# Reading a minibinder interface on an AIG2-like domain

Target, a gamma-glutamylcyclotransferase AIG2-like domain-containing protein from Bacteroidota: MKDLQSMPALIIYGSLAPGESNHSVMDSIKGEWQKAIIKGKLEEGGWGSSLGYHGFILMPKDQAETINCYVLFSDDLTANWDYLDEFEGDGYTRIQTEYELENGEKGTGFIYALKQ

Starting binder, an 84-residue minibinder: SSERGRLPRELFRLMREMPNPEVRELLRIVVKIAIARGDVEALKRLLERTPEYMAAVANAGSGSEEADAEFAEILRAELARLQQ

Predicted complex (target, then binder):
Amino acid sequence: MKDLQSMPALIIYGSLAPGESNHSVMDSIKGEWQKAIIKGKLEEGGWGSSLGYHGFILMPKDQAETINCYVLFSDDLTANWDYLDEFEGDGYTRIQTEYELENGEKGTGFIYALKQ
Amino acid sequence: SSERGRLPRELFRLMREMPNPEVRELLRIVVKIAIARGDVEALKRLLERTPEYMAAVANAGSGSEEADAEFAEILRAELARLQQ
């Protein structure tokens, strides 16, 4: 069994998640999906409510909220960053943050955060 | 390799080459909604029209405003249809 922490990781908290409206964007990216939490805040993006943009922002620890998410562990992510970057658009930047899996394991993964 | 996966990938590839950021963002929004609705025919129409727009922009040189406006109207019509 491959060690998940040795694979690239993408934290997914919005429309790309399993069961969400744009999940099919991820169909061609093979990997292992795990439920997780992250700490931060979800905020409406800059272009307006009719477009449904909510995005992650980092918060100081004492102001951060727990956000339910998934982590996709996938060796295919490296070949697909351009594709995912274009899906998300210029209003987001890909950064790293800590996640915690349901089993308590912690790690660091990439996340699309609102540009500040 | 279903059309649901292939068509968005091709459209995103074309988007990276679009010089007008307002038109590019409008296309991105329409594509995201078409994906969410599973509207493969909308994706096909967009894939037919996007290369035509990009060719028109390339041929116009520094004056692409007419091509931008025409394509933006096409995109707004698709958006209105998808939001019904």

The site combines two stretches of the target, S21 to I29 and N80 to D90, with W47, L51 and Y53 nearby. The binder meets it with helices 1 and 2. All structures and binding effects described here come from computation, and none has been measured.

Every mutation is in the binder. Each variant is built on, and compared with, the best design so far, called the incumbent.

## Helices 1 and 2 across the site

What happens when the starting binder takes R4E and P19R?

Result: The pair is computed to be neutral, and the incumbent stays. R4 only grazes target S24, and E4 makes no lasting contact. Loop position 19 stays clear of the target as either residue, so little changes at the interface.

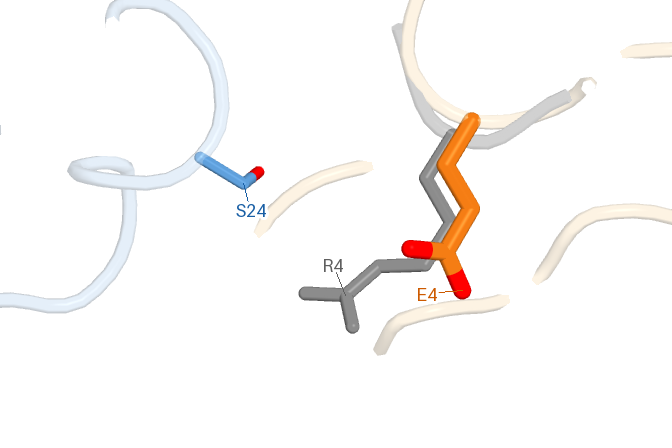
R4E near target S24, with the old side chain gray, the new one orange and target residues blue. Throughout, dashed lines are the polar contacts of just the one model drawn; some don't hold up in repeat predictions, and the text doesn't count them.

How do F12Y, R28L, I35A and A36K fare together?

Result: They are computed to be strongly unfavorable, and no reliable binding mode emerges. In the incumbent, F12 rests against target Y83, E86 and F87, while R28 forms a salt bridge with target E86 and hydrogen-bonds to its backbone. I35 lies against target N22 and V25, and A36 against target S21. Leucine cannot replace the polar bonds of R28, but any of the mutations could contribute.

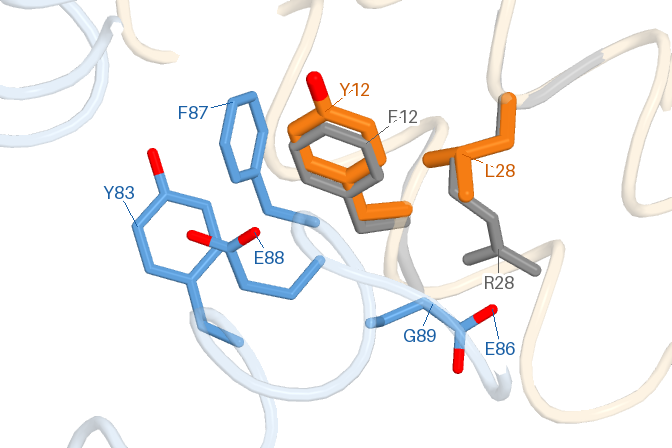
F12Y and R28L laid onto the earlier pose, beside target Y83, E86, F87 and G89.

What follows from R4E, G5T and I33L?

Result: This variant is computed to be favorable and becomes the incumbent. L33 reaches target L51, which I33 does not, and T5 brushes target D27 and S28. E4 again gives up the light touch on target S24. The new hydrophobic contact is a plausible source of the gain, though it is not tested alone.

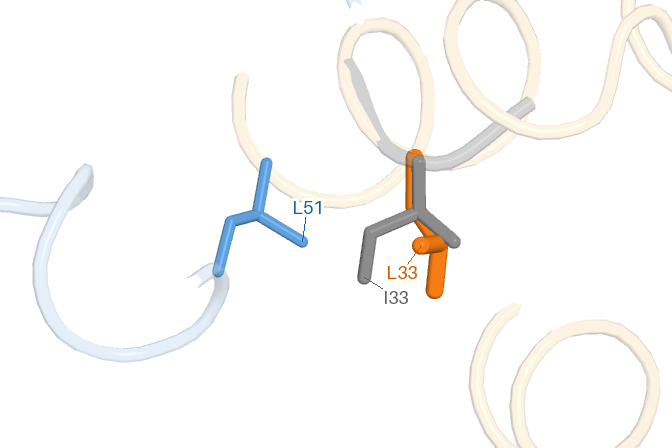
I33L beside target L51.

What is the effect of R9H, F12W, R16F and K32R?

Result: The combination is computed to be strongly unfavorable, with no dependable pose. R9 normally hydrogen-bonds to target S28 and N80 and leans on target Y83. F12 and R16 both meet target E86, and K32 lies along target F87, bonding to its backbone. Histidine may be too short and tryptophan too bulky, but these effects cannot be separated.

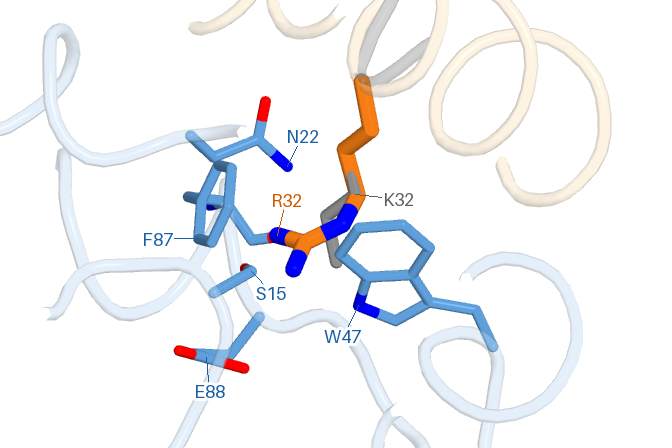
K32R laid onto the earlier pose, among target N22, W47, F87 and E88.

## Helix 2 and the surface around target W47 and L51

How does the binder respond to F12M, K32H, L33Q and A36R?

Result: The response is computed to be strongly unfavorable. M12 and H32 keep their predecessors' contacts. Q33 only skims target L51, but R36 adds packing and a backbone hydrogen bond there, and T5 settles against target S28. The contacts do not explain so large a drop.

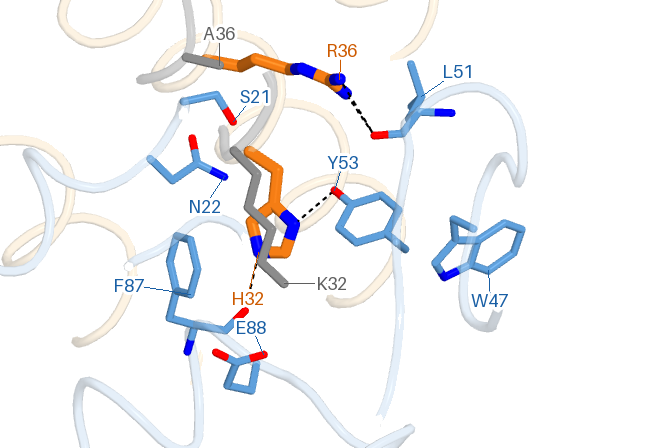
K32H and A36R near target S21, N22, L51 and F87.

What do F12L, I29E and I35K do?

Result: Together they are computed to be strongly unfavorable, and the binder cannot be placed reliably. The aromatic ring at 12 is gone, and charged residues replace the isoleucines lying against target W47 (I29) and V25 (I35). Any of these could disturb hydrophobic packing.

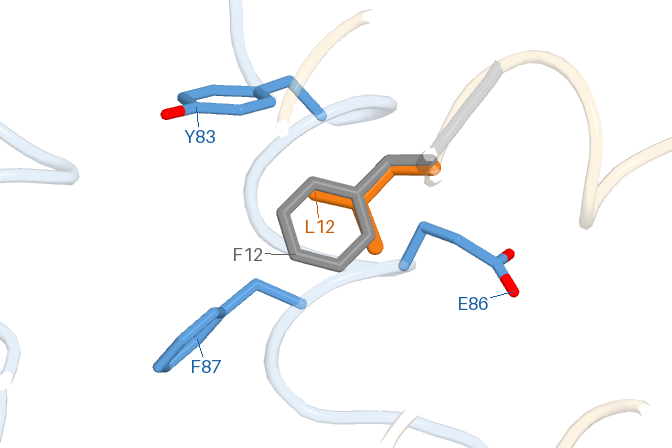
F12L laid onto the earlier pose, beside target Y83, E86 and F87.

And if I29E comes with V30T and L79Y?

Result: This set is computed to be neutral, so it is not kept. E29 retains only a glancing contact with target W47, while positions 30 and 79 stay off the target. Close packing at 29 therefore seems dispensable, which points toward F12L or I35K in the previous variant.

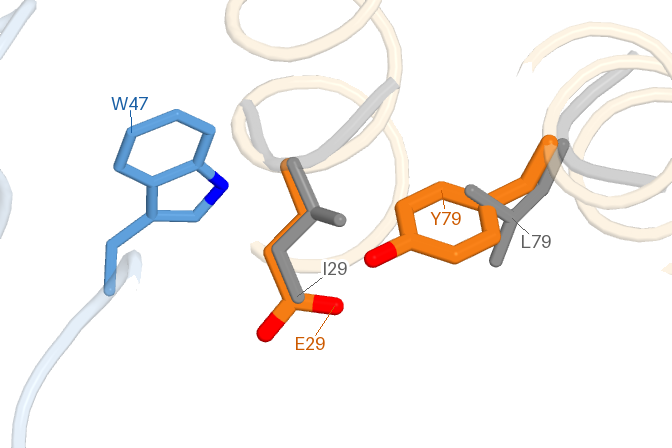
I29E and L79Y, shown with target W47.

What comes of K32V with A36N?

Result: The pair is computed to be unfavorable. V32 touches target W47 and F87, but its side chain cannot donate lysine's hydrogen bond to the F87 backbone. N36 bonds to target N22 and leaves target S21. R28 trades its bonds with target E86 for one to the F87 backbone, and I35 moves from target V25 to F87. The loss may thus extend beyond the mutated positions.

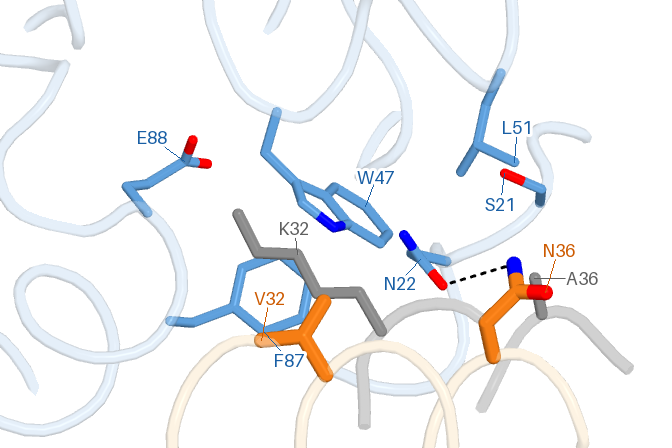
K32V and A36N near target S21, N22, W47 and F87.

## Helix 1 and target S24, S28 and Y83

How does P8V perform alongside L79Y?

Result: The variant is computed to be favorable, and both mutations carry forward. V8 lightly touches target Y83, where proline has no lasting contact, and Y79 remains off the target. E4 gains a hydrogen bond to target S24, and R24 switches its salt bridge from target D90 to E86. Removing proline may steady helix 1, although P8V is not isolated.

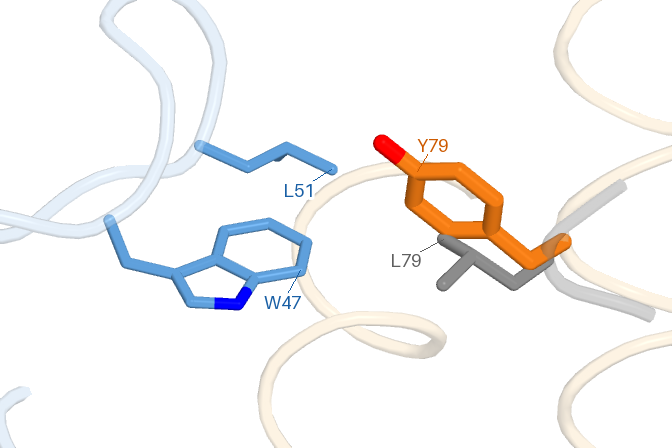
L79Y, shown with target W47 and L51.

What happens with R9F and R28K?

Result: These are computed to be strongly unfavorable, leaving no trustworthy pose. Phenylalanine cannot make the hydrogen bonds of R9 to target S28 and N80. Lysine keeps the charge at 28 but lacks arginine's branched tip, which may be needed to engage both the side chain and backbone of target E86. Either change could be responsible.

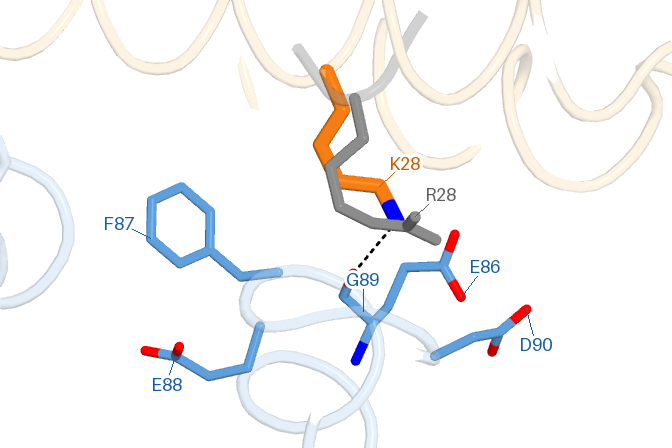
R28K beside target E86, F87, G89 and D90.

Where do T5N, V8N and Y79M lead?

Result: The outcome is computed to be unfavorable. Light contacts become hydrogen bonds, from N5 to target S28 and the S24 backbone, and from N8 to target Y83. M79 stays off the target, and I29 loses target W47. The new bonds may not repay the cost of shedding water, or asparagine may weaken the helix.

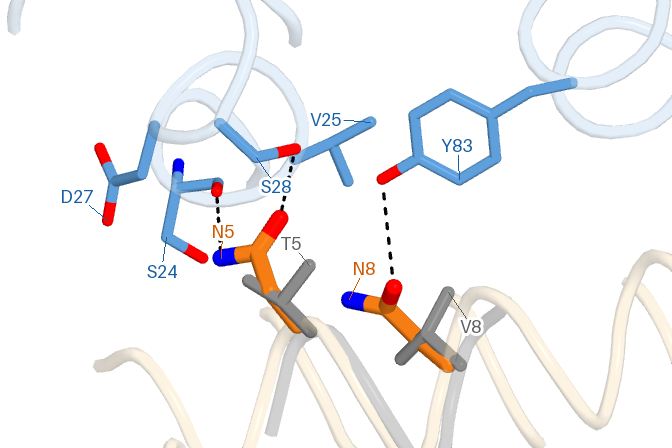
T5N and V8N near target S24, S28 and Y83.

## Contacts around target S21, N22, E86 and F87

What is the effect of E25I, I35V and A36S?

Result: The trio is computed to be strongly unfavorable, with no settled placement. In the incumbent, E25 just reaches target Y53, I35 covers target N22 and V25, and A36 meets target S21. A shorter residue at 35 or a polar one at 36 might spoil a close fit, but E25I cannot be excluded.

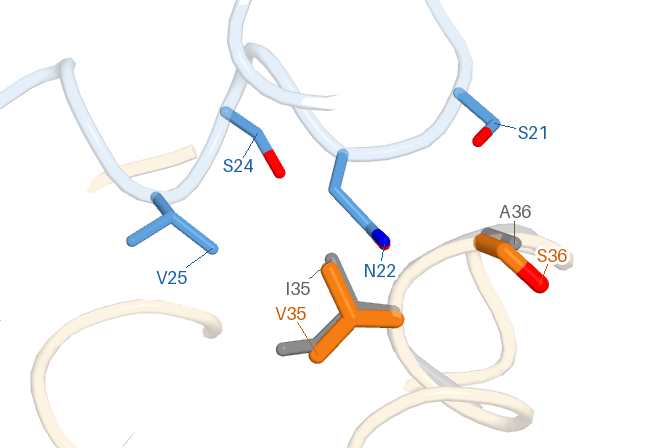
I35V and A36S near target S21, N22 and V25.

How do F12H and L33R fare?

Result: They are computed to be strongly unfavorable, and the binder shifts. H12 lies against target G89, away from target Y83, E86 and F87. R33 exchanges a faint contact with target L51 for hydrogen bonds to target N22 and the S21 backbone. R9 abandons target S28 and N80 for a salt bridge with target E86. The new contacts apparently do not make up for the original arrangement.

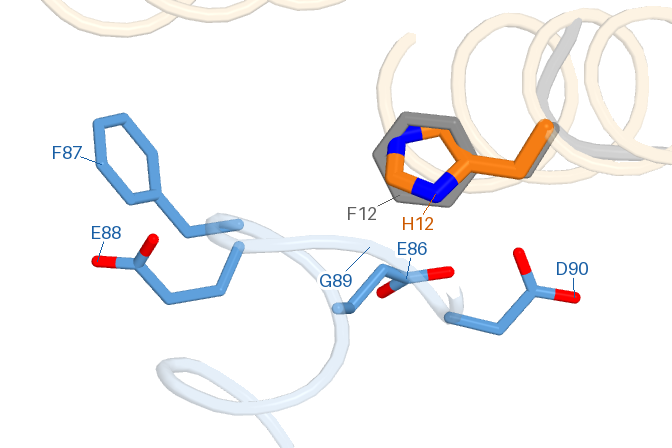
F12H near target E86, F87 and G89, with the old binder laid onto the new pose.

What do S2P, P19R, L27D and I29E bring?

Result: This set is computed to be favorable and gives a new incumbent. Positions 2, 19 and 27 make no lasting target contact before or after. E29 leaves target W47 and grazes target Y53, while V8 sits more firmly against target Y83. The mutated residues' contacts do not explain the gain, which may be indirect.

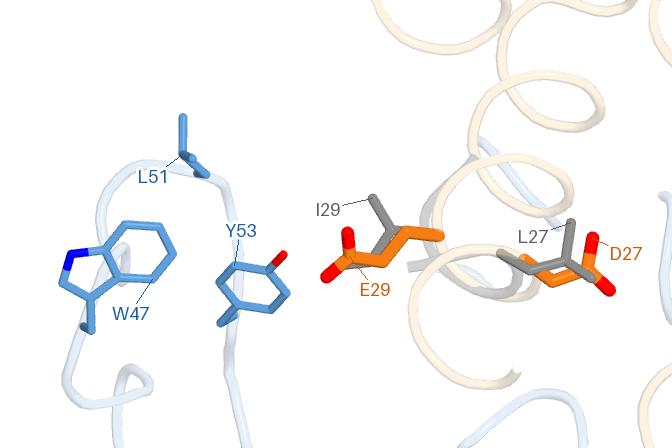
I29E and L27D, shown with target W47, L51 and Y53.

What follows from R28G, K32S and A36L?

Result: The variant is computed to be strongly unfavorable and has no reliable pose. Glycine removes the side chain that holds target E86, serine probably falls short of the target F87 backbone, and leucine may crowd target S21. Their shares are unknown.

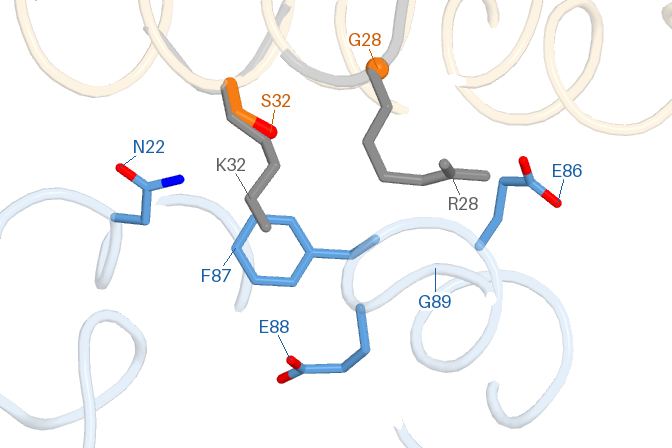
K32S and R28G laid onto the earlier pose, near target N22, E86, F87 and G89.

How does E4Q combine with K32N?

Result: The pair is computed to be strongly unfavorable. Q4 turns a faint contact with target S24 into a hydrogen bond. N32 keeps both the packing and the backbone bond with target F87 and adds target W47, while V8 loses target Y83. These changes hardly explain the drop. Lysine's charge or length may matter beyond the hydrogen bond itself.

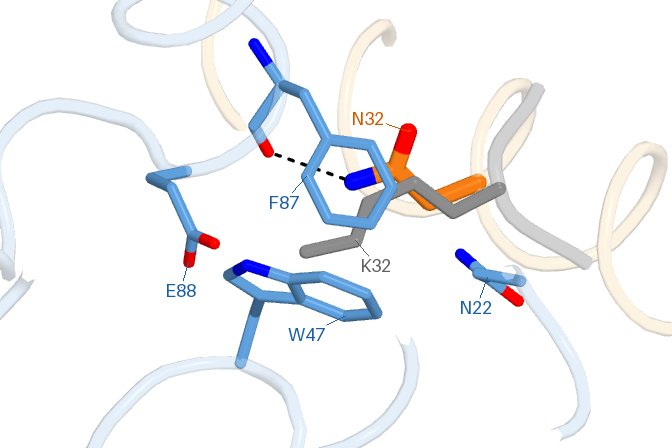
K32N among target N22, W47, F87 and E88.

What happens with R28L, I35A and A36K?

Result: Once more the combination is computed to be strongly unfavorable, with no credible pose. It removes the bonds to target E86, shrinks the side chain against target N22 and V25, and puts a long, charged one beside target S21. F12 is intact this time, so these mutations disrupt the modelled complex even without F12Y.

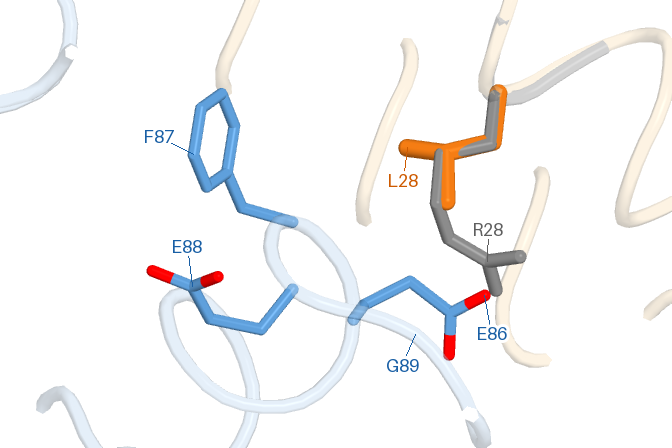
R28L laid onto the earlier pose, beside target E86, F87 and G89.

## What this target wants from a binder

The best design carries S2P, R4E, G5T, P8V, P19R, L27D, I29E, I33L and L79Y. Its interface is confidently predicted, and it is computed to be far more favorable than the start.

Final binder: SPEETRLVRELFRLMREMRNPEVRELDREVVKLAIARGDVEALKRLLERTPEYMAAVANAGSGSEEADAEFAEILRAEYARLQQ

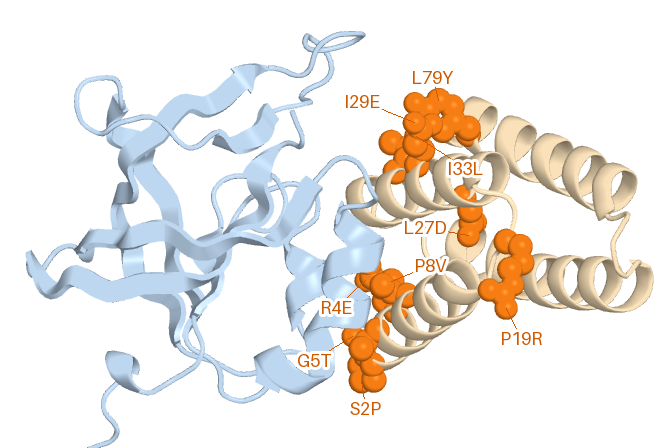
The final complex, with the target pale blue, the binder pale orange and side chains that differ from the start as orange spheres.

On helix 1, the predictions favor R9 for hydrogen bonds to target S28 and N80, and the nonpolar ring of F12 against target Y83, E86 and F87. V8 adds packing at target Y83, while M15 and R16 flank target E86.

On helix 2, they favor R28, supported by R24, opposite the acidic target E86, and K32 reaching the target F87 backbone. They also favor hydrophobic I35 against target N22 and V25, and small A36 beside target S21.

The predictions argue against replacing 9, 12, 28, 32, 35 or 36, even conservatively, and against adding hydrogen bonds for their own sake. Because mutations always come in groups, no single position is proven essential. The computed gains come from the edges of the interface and beyond, with its center left intact.